A binder for this site on an alphaproteobacterial polymerase nucleotidyl transferase domain-containing protein has to cover exposed hydrophobic side chains while accommodating the acids and lysines around them. Burying the former is generally favorable, but taking water away from a charge is costly unless a partner replaces it. All structures and binding outcomes here are computed, not measured.

Target: MEKQDIIAKLRENEAALRALGVTHAALFGSRARGDHRPDSDIDIMIEVDPGAQISLYEYVGLKEQIAGFFGVPVDVVSHEALKPAIRPAVTADAIYAF

Starting minibinder: SNGVDMNALSNEELTALYLEVMRKVIDDFLRDLKKFGGDDDPEEDLEDFRGYMPYYIRFEQQYEDILEKNAQ

A model of the two together, with the target as the first chain:
């Protein structure tokens, strides 16, 4: 699955994700850079509206829902759960679907 | 989230769900540490977990509220 297909899938689901409190969704990592292996995980970064006030229950469900969009292993992380020291590197590679 | 109505669960089912969610979060946190650069530095590990704290605090409140309601 190439990066354009991954971005299109995220965009197809934008309305549903926004309804759950997601404000941004991006592909990052090897698939965004174009240096991935065929069996590489899909790395997705999301940003969640702090005003949505979701709990861990909703947060885990959200990550599982996004992982379910794809037929390969997916890692979903929130920007706020990333270690601050690595956020710039993740953001530099990111291709935002929205 | 998964279509489960937490208010419809017995206390035993609610506690099982709570532990399941916490296990998933711990697994996710450990995977993120491995993949995105977390090492054995305790100070860095503490900072990594701070991003989960607002979600965790709200979940604790949901759990406690339902337990109180069920106790009537």

The 72-residue binder meets the target with two helices and an N-terminal loop. Each trial is compared with the parent, meaning the best design so far.

## Trial 1: R58N and F59L

In binder helix 2, R58 rests against target Q53 and S55 and hydrogen-bonds to the I54 backbone, while F59 covers target L56 and Y57. With both changed, predicted binding is far weaker, and the parent stays. The variant has no reliable placement on the target. Lost packing is a plausible cause, but this trial cannot separate the two changes.

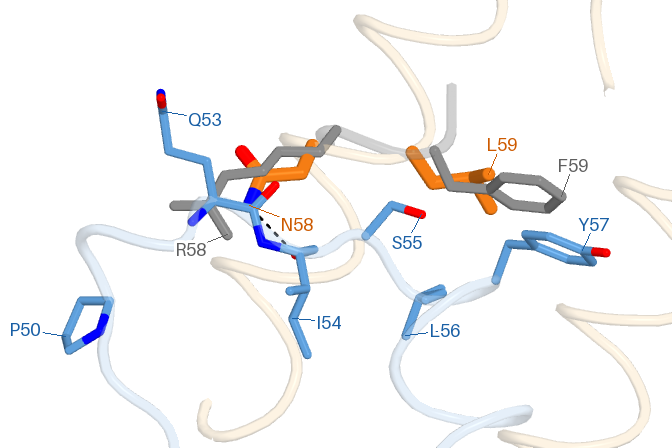
R58N and F59L near target Q53 through Y57, with old side chains gray, new ones orange and target residues blue. Dashes in these pictures mark polar contacts in a single prediction; some don't hold up in repeat predictions, and the text doesn't count them.

## Trial 2: Y52E

Y52, also in helix 2, lies against target Y59. Glutamate is predicted to be damaging in this parent and is not kept. The modelled complex is too uncertain to show why.

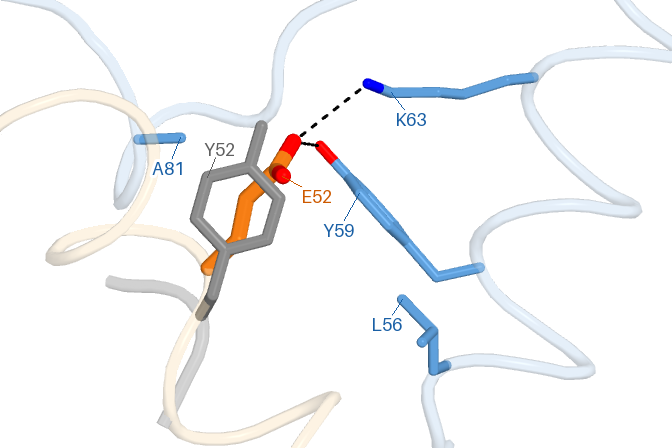
Y52E near target Y59, K63 and A81.

## Trial 3: G3M

G3, in the binder's N-terminal loop, makes no consistent target contact. Predicted binding is stronger with methionine, and G3M is carried forward.

M3 lies against target Y57 and E58, probably extending the cover that binder M6, L17 and V21 give the tyrosine. Farther away, binder L46 and D48 gain backbone hydrogen bonds to target K83 and A81 respectively, while binder K35 loses its salt bridge to target D43.

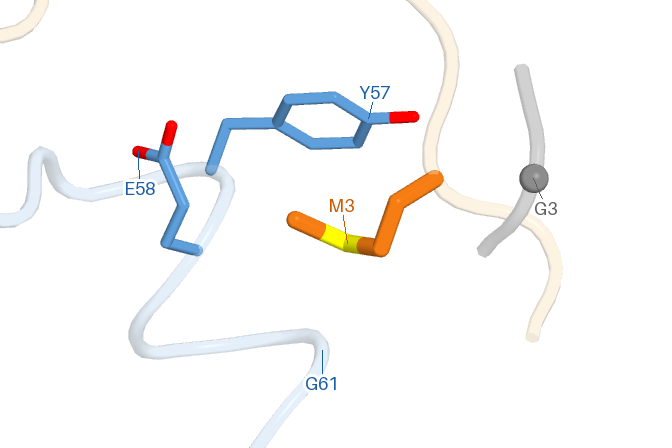
G3M beside target Y57, E58 and G61.

## Trial 4: V25G and D48A

V25 in helix 1 touches target L56. D48 in helix 2 contacts target K83 and shares a backbone hydrogen bond with target A81. The pair of changes is predicted to be advantageous, and both enter the parent.

Both smaller residues only graze the target, and the binder shifts position. Its D32 now reaches target K63 and V77, and its K35 regains target D43, although packing is lost between binder V4, K24 and L46 and target Y57, E64 and F28 respectively. Less bulk may let the helices settle better, but neither change can be credited alone.

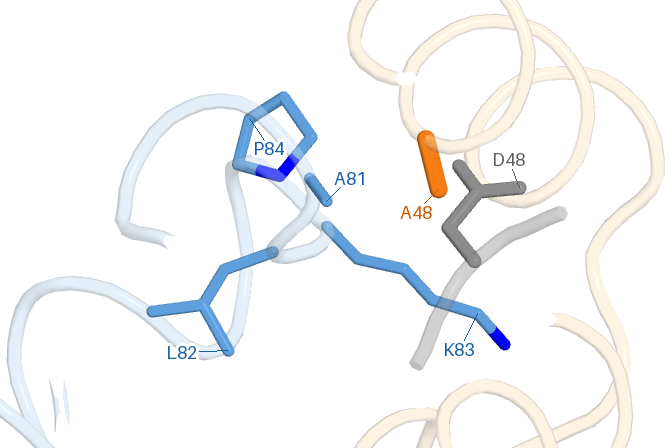
D48A beside target A81, K83 and P84.

## Trial 5: R58N

Binder R58 still contacts target Q53, S55 and the I54 backbone. Asparagine alone leaves predicted binding about the same, so the parent keeps arginine. N58 hydrogen-bonds to the target backbone at Q53 and I54, apparently doing the same job with a shorter side chain. This points toward F59L as the problem in trial 1, although the parent differs.

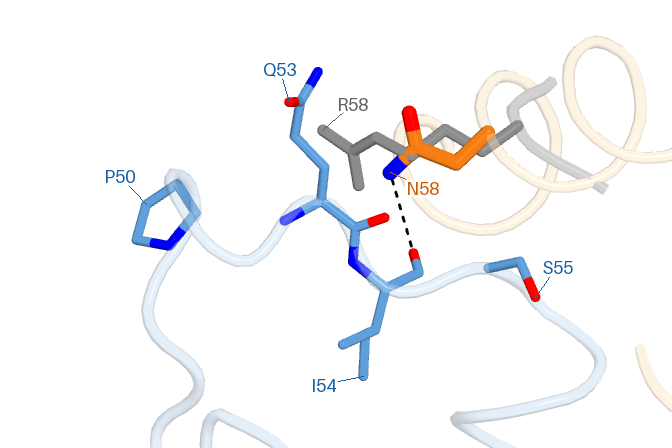
R58N alongside target Q53, I54 and S55.

## Trial 6: K24N

K24 in helix 1 lies across target V60 and forms a salt bridge with target E64. Predicted binding weakens with asparagine, and the change is dropped. N24 has no persistent contact, probably because it lacks both lysine's reach and its charge.

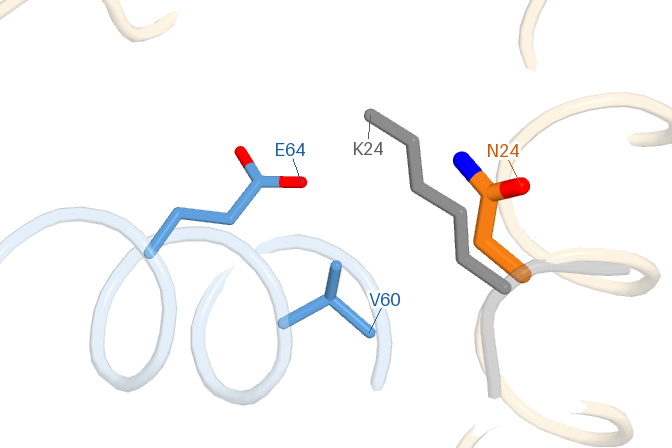
K24N near target V60 and E64.

## Trial 7: F59I

Binder F59 sets its ring against target L56 and Y57. The change is predicted to be damaging, so phenylalanine stays. I59 touches the same two residues, which suggests that shape matters: a branched aliphatic side chain may cover them less well than a flat ring.

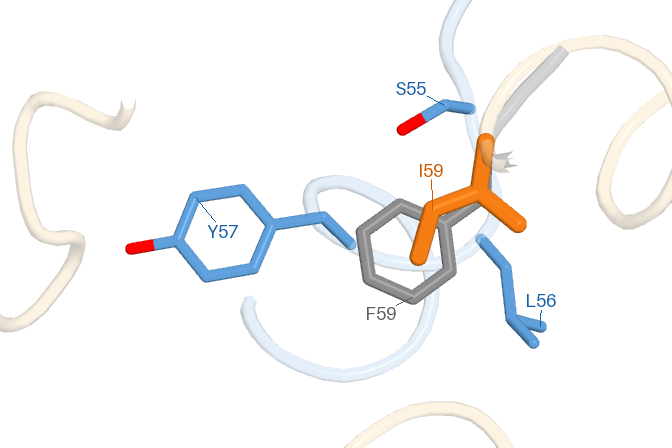
F59I beside target S55, L56 and Y57.

## Trial 8: D32A

D32 in helix 1 pairs with target K63 and touches target V77. Alanine is predicted to be tolerated, without displacing the parent. A32 loses both contacts, while binder A48 gains one with target K83. The salt bridge may add little because binder D28 also pairs with target K63.

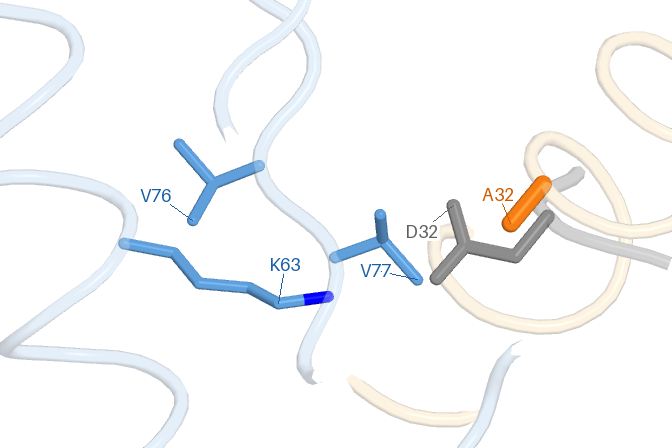
D32A near target K63 and V77.

## Trial 9: M6V

M6, in the N-terminal loop, leans on target Y57. Valine gives weaker predicted binding and is set aside. V6 still contacts the tyrosine, but its short, branched side chain probably fits around the ring less well than flexible methionine.

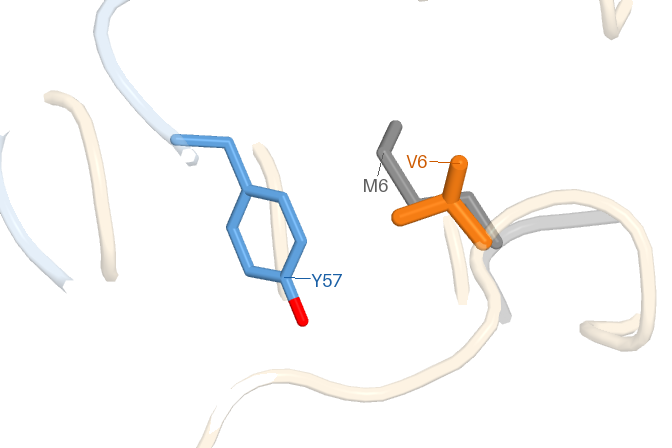
M6V next to target Y57.

## Trial 10: F36M

At the end of helix 1, F36 meets target F28, V77 and L82. Predicted binding is essentially unchanged, and the parent stands. M36 contacts target L82 and I86, so one set of hydrophobic contacts seems to substitute for another.

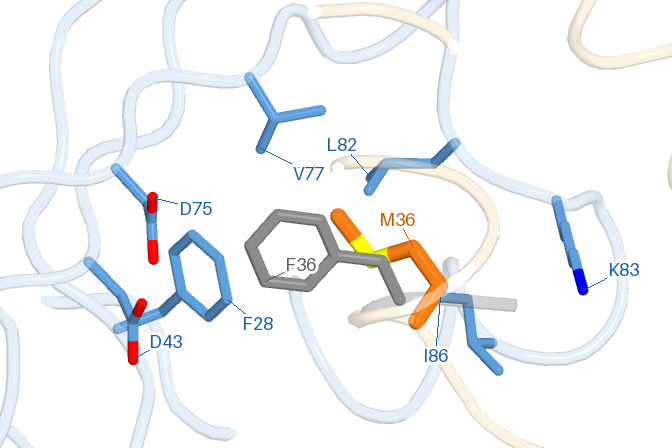
F36M among target F28, V77, L82 and I86.

## Trial 11: D39Y

D39, in the loop between the binder's helices, only brushes target K83. Tyrosine is predicted to be tolerated but is not adopted. Y39 remains just as peripheral, which likely explains the indifference, even though the backbone of binder G38 gains a hydrogen bond to target K83.

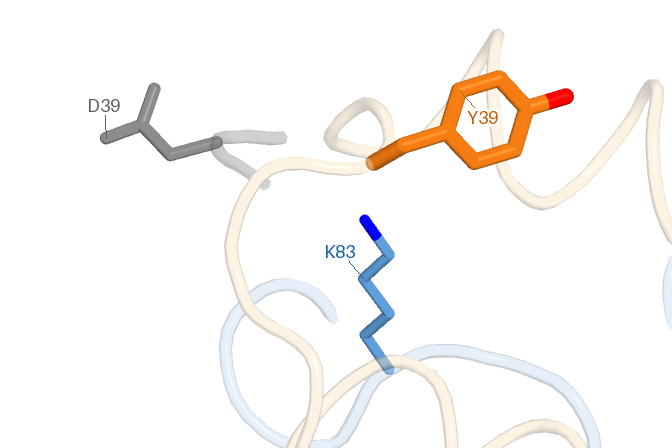
D39Y near target K83, with the old binder superimposed on the new pose.

## Trial 12: F36V

This change shrinks binder F36, the ring against target F28, V77 and L82. Predicted binding holds level, and the parent is retained. V36 touches target I86 instead, and the backbone of binder L33 hydrogen-bonds to target K83. Together with F36M, this suggests that the position needs no aromatic ring.

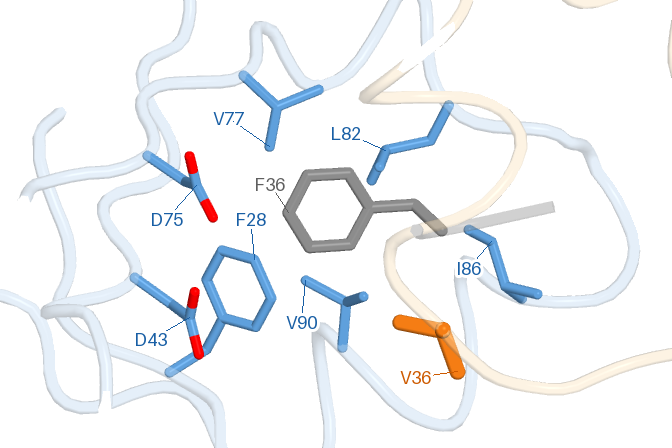
F36V among target F28, V77, L82 and I86.

## Trial 13: M22F

M22 in helix 1 makes only glancing contact with target L56. Phenylalanine makes no real difference to predicted binding and is not kept. F22 hardly reaches the leucine either, so the ring probably buries little extra target surface.

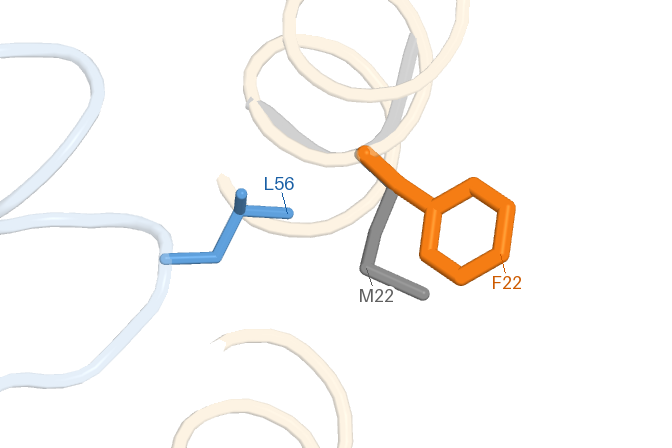
M22F near target L56.

## Trial 14: G51K and F59Y

In helix 2, G51 skims target E80 and F59 covers target L56 and Y57. Together the changes are predicted to be tolerated, and neither is carried forward.

K51 rests on target E80 and Y59 keeps the ring's contacts, while binder E44 and E47 lose contacts with target A85 and P84 respectively. The result fits an aromatic preference at position 59, though opposing effects could be cancelling.

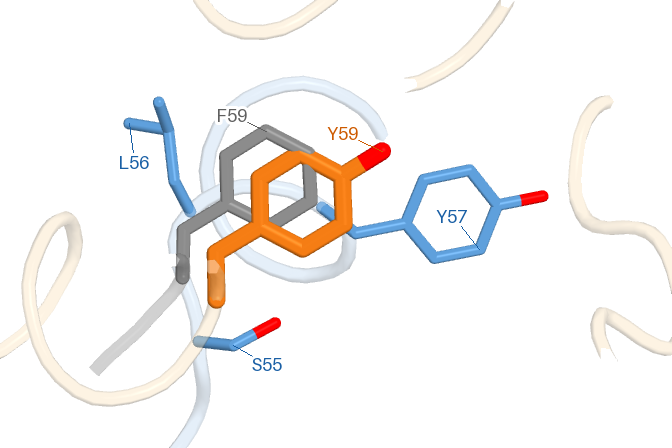
F59Y beside target S55, L56 and Y57.

## Trial 15: Y52E

Binder Y52 contacts target Y59, in a parent that has acquired G3M, V25G and D48A since trial 2. Here predicted binding is stronger, and the variant becomes the parent.

E52 hydrogen-bonds to target Y59 and lies against both it and target A81. Elsewhere, binder D32 and F36 lose some packing, and D32 comes near the like charge of target D75. The shift in trial 4 may have positioned glutamate to accept the tyrosine's hydroxyl hydrogen, although no variant isolates which earlier change reverses the outcome.

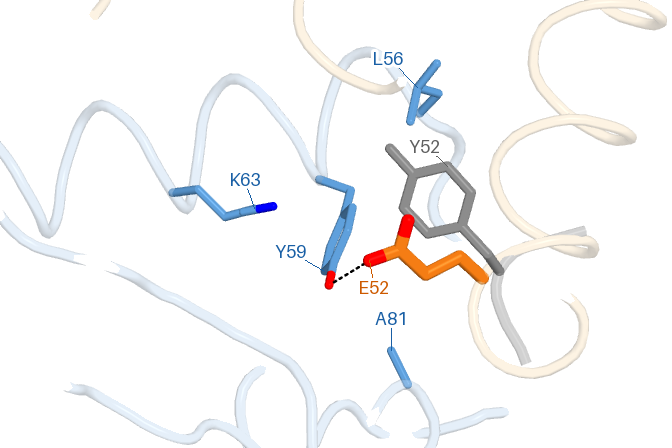
Y52E near target Y59, K63 and A81.

## Trial 16: E44D

E44 in helix 2 touches target K83 and P84 and hydrogen-bonds to the A85 backbone. The shorter acid leaves predicted binding much as it was, so glutamate stays. D44 retains only the K83 contact, suggesting that the other two contribute little.

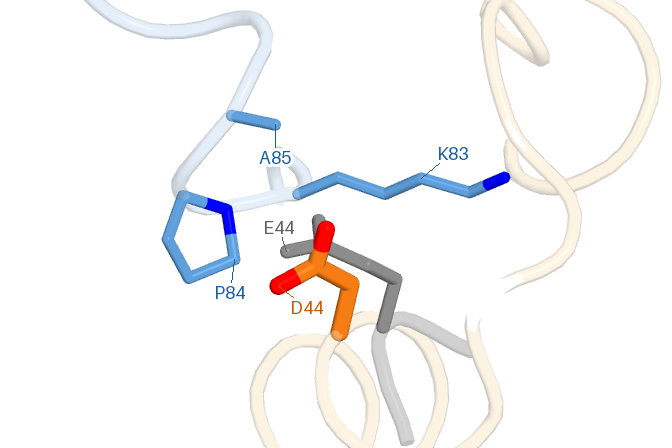
E44D beside target K83, P84 and A85.

## Trial 17: D28L

D28 in helix 1 sits against target K63 and forms a salt bridge with it. Leucine is predicted to be tolerated, and the parent is unchanged. L28 still touches the lysine, while binder E52 picks up a salt bridge to it, possibly compensating for the lost charge.

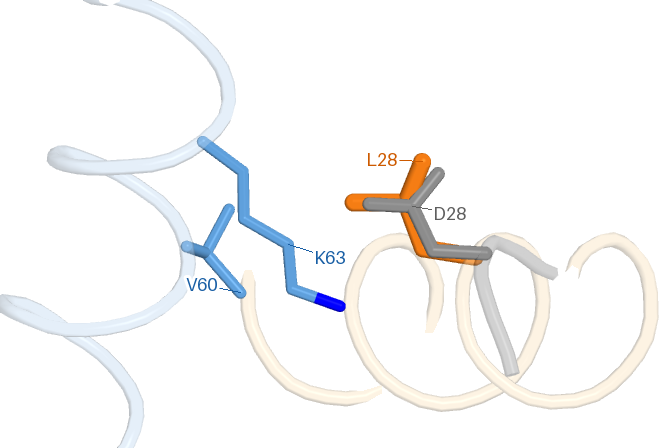
D28L near target V60 and K63.

## The resulting design

The best design carries G3M, V25G, D48A and Y52E. Its predicted binding is far stronger than that of the start, and its interface is modelled with confidence.

Final sequence: SNMVDMNALSNEELTALYLEVMRKGIDDFLRDLKKFGGDDDPEEDLEAFRGEMPYYIRFEQQYEDILEKNAQ

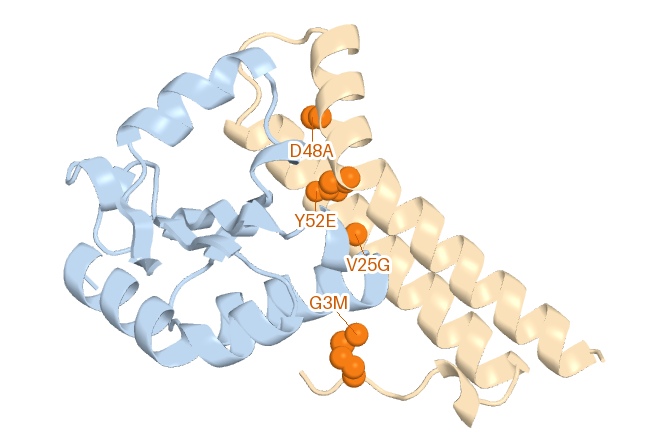
The final complex, with the target pale blue, the binder pale orange and side chains that differ from the start as orange spheres.

## What this target wants

The predictions favor thorough hydrophobic cover of target L56 and Y57. That means methionines at binder positions 3 and 6 and an aromatic ring at 59, alongside L17, V21 and Y56. Binder Y55 adds a backbone hydrogen bond to target L56, though it and those three neighbors are untested.

Around this patch, the predictions favor lysine at binder position 24 to span target V60 and E64, and accept either arginine or asparagine at 58 to bond with the target backbone. Small residues at 25 and 48 are favored as a pair. Glutamate at 52, facing target Y59, helps in the design carrying that pair and M3.

Binder positions 22, 28, 32, 36, 39 and 44 accept the single changes tried, without predicted gain. The changes to avoid are shortening K24 or M6, replacing the ring at 59 with an aliphatic side chain, and introducing E52 without the background that supports it.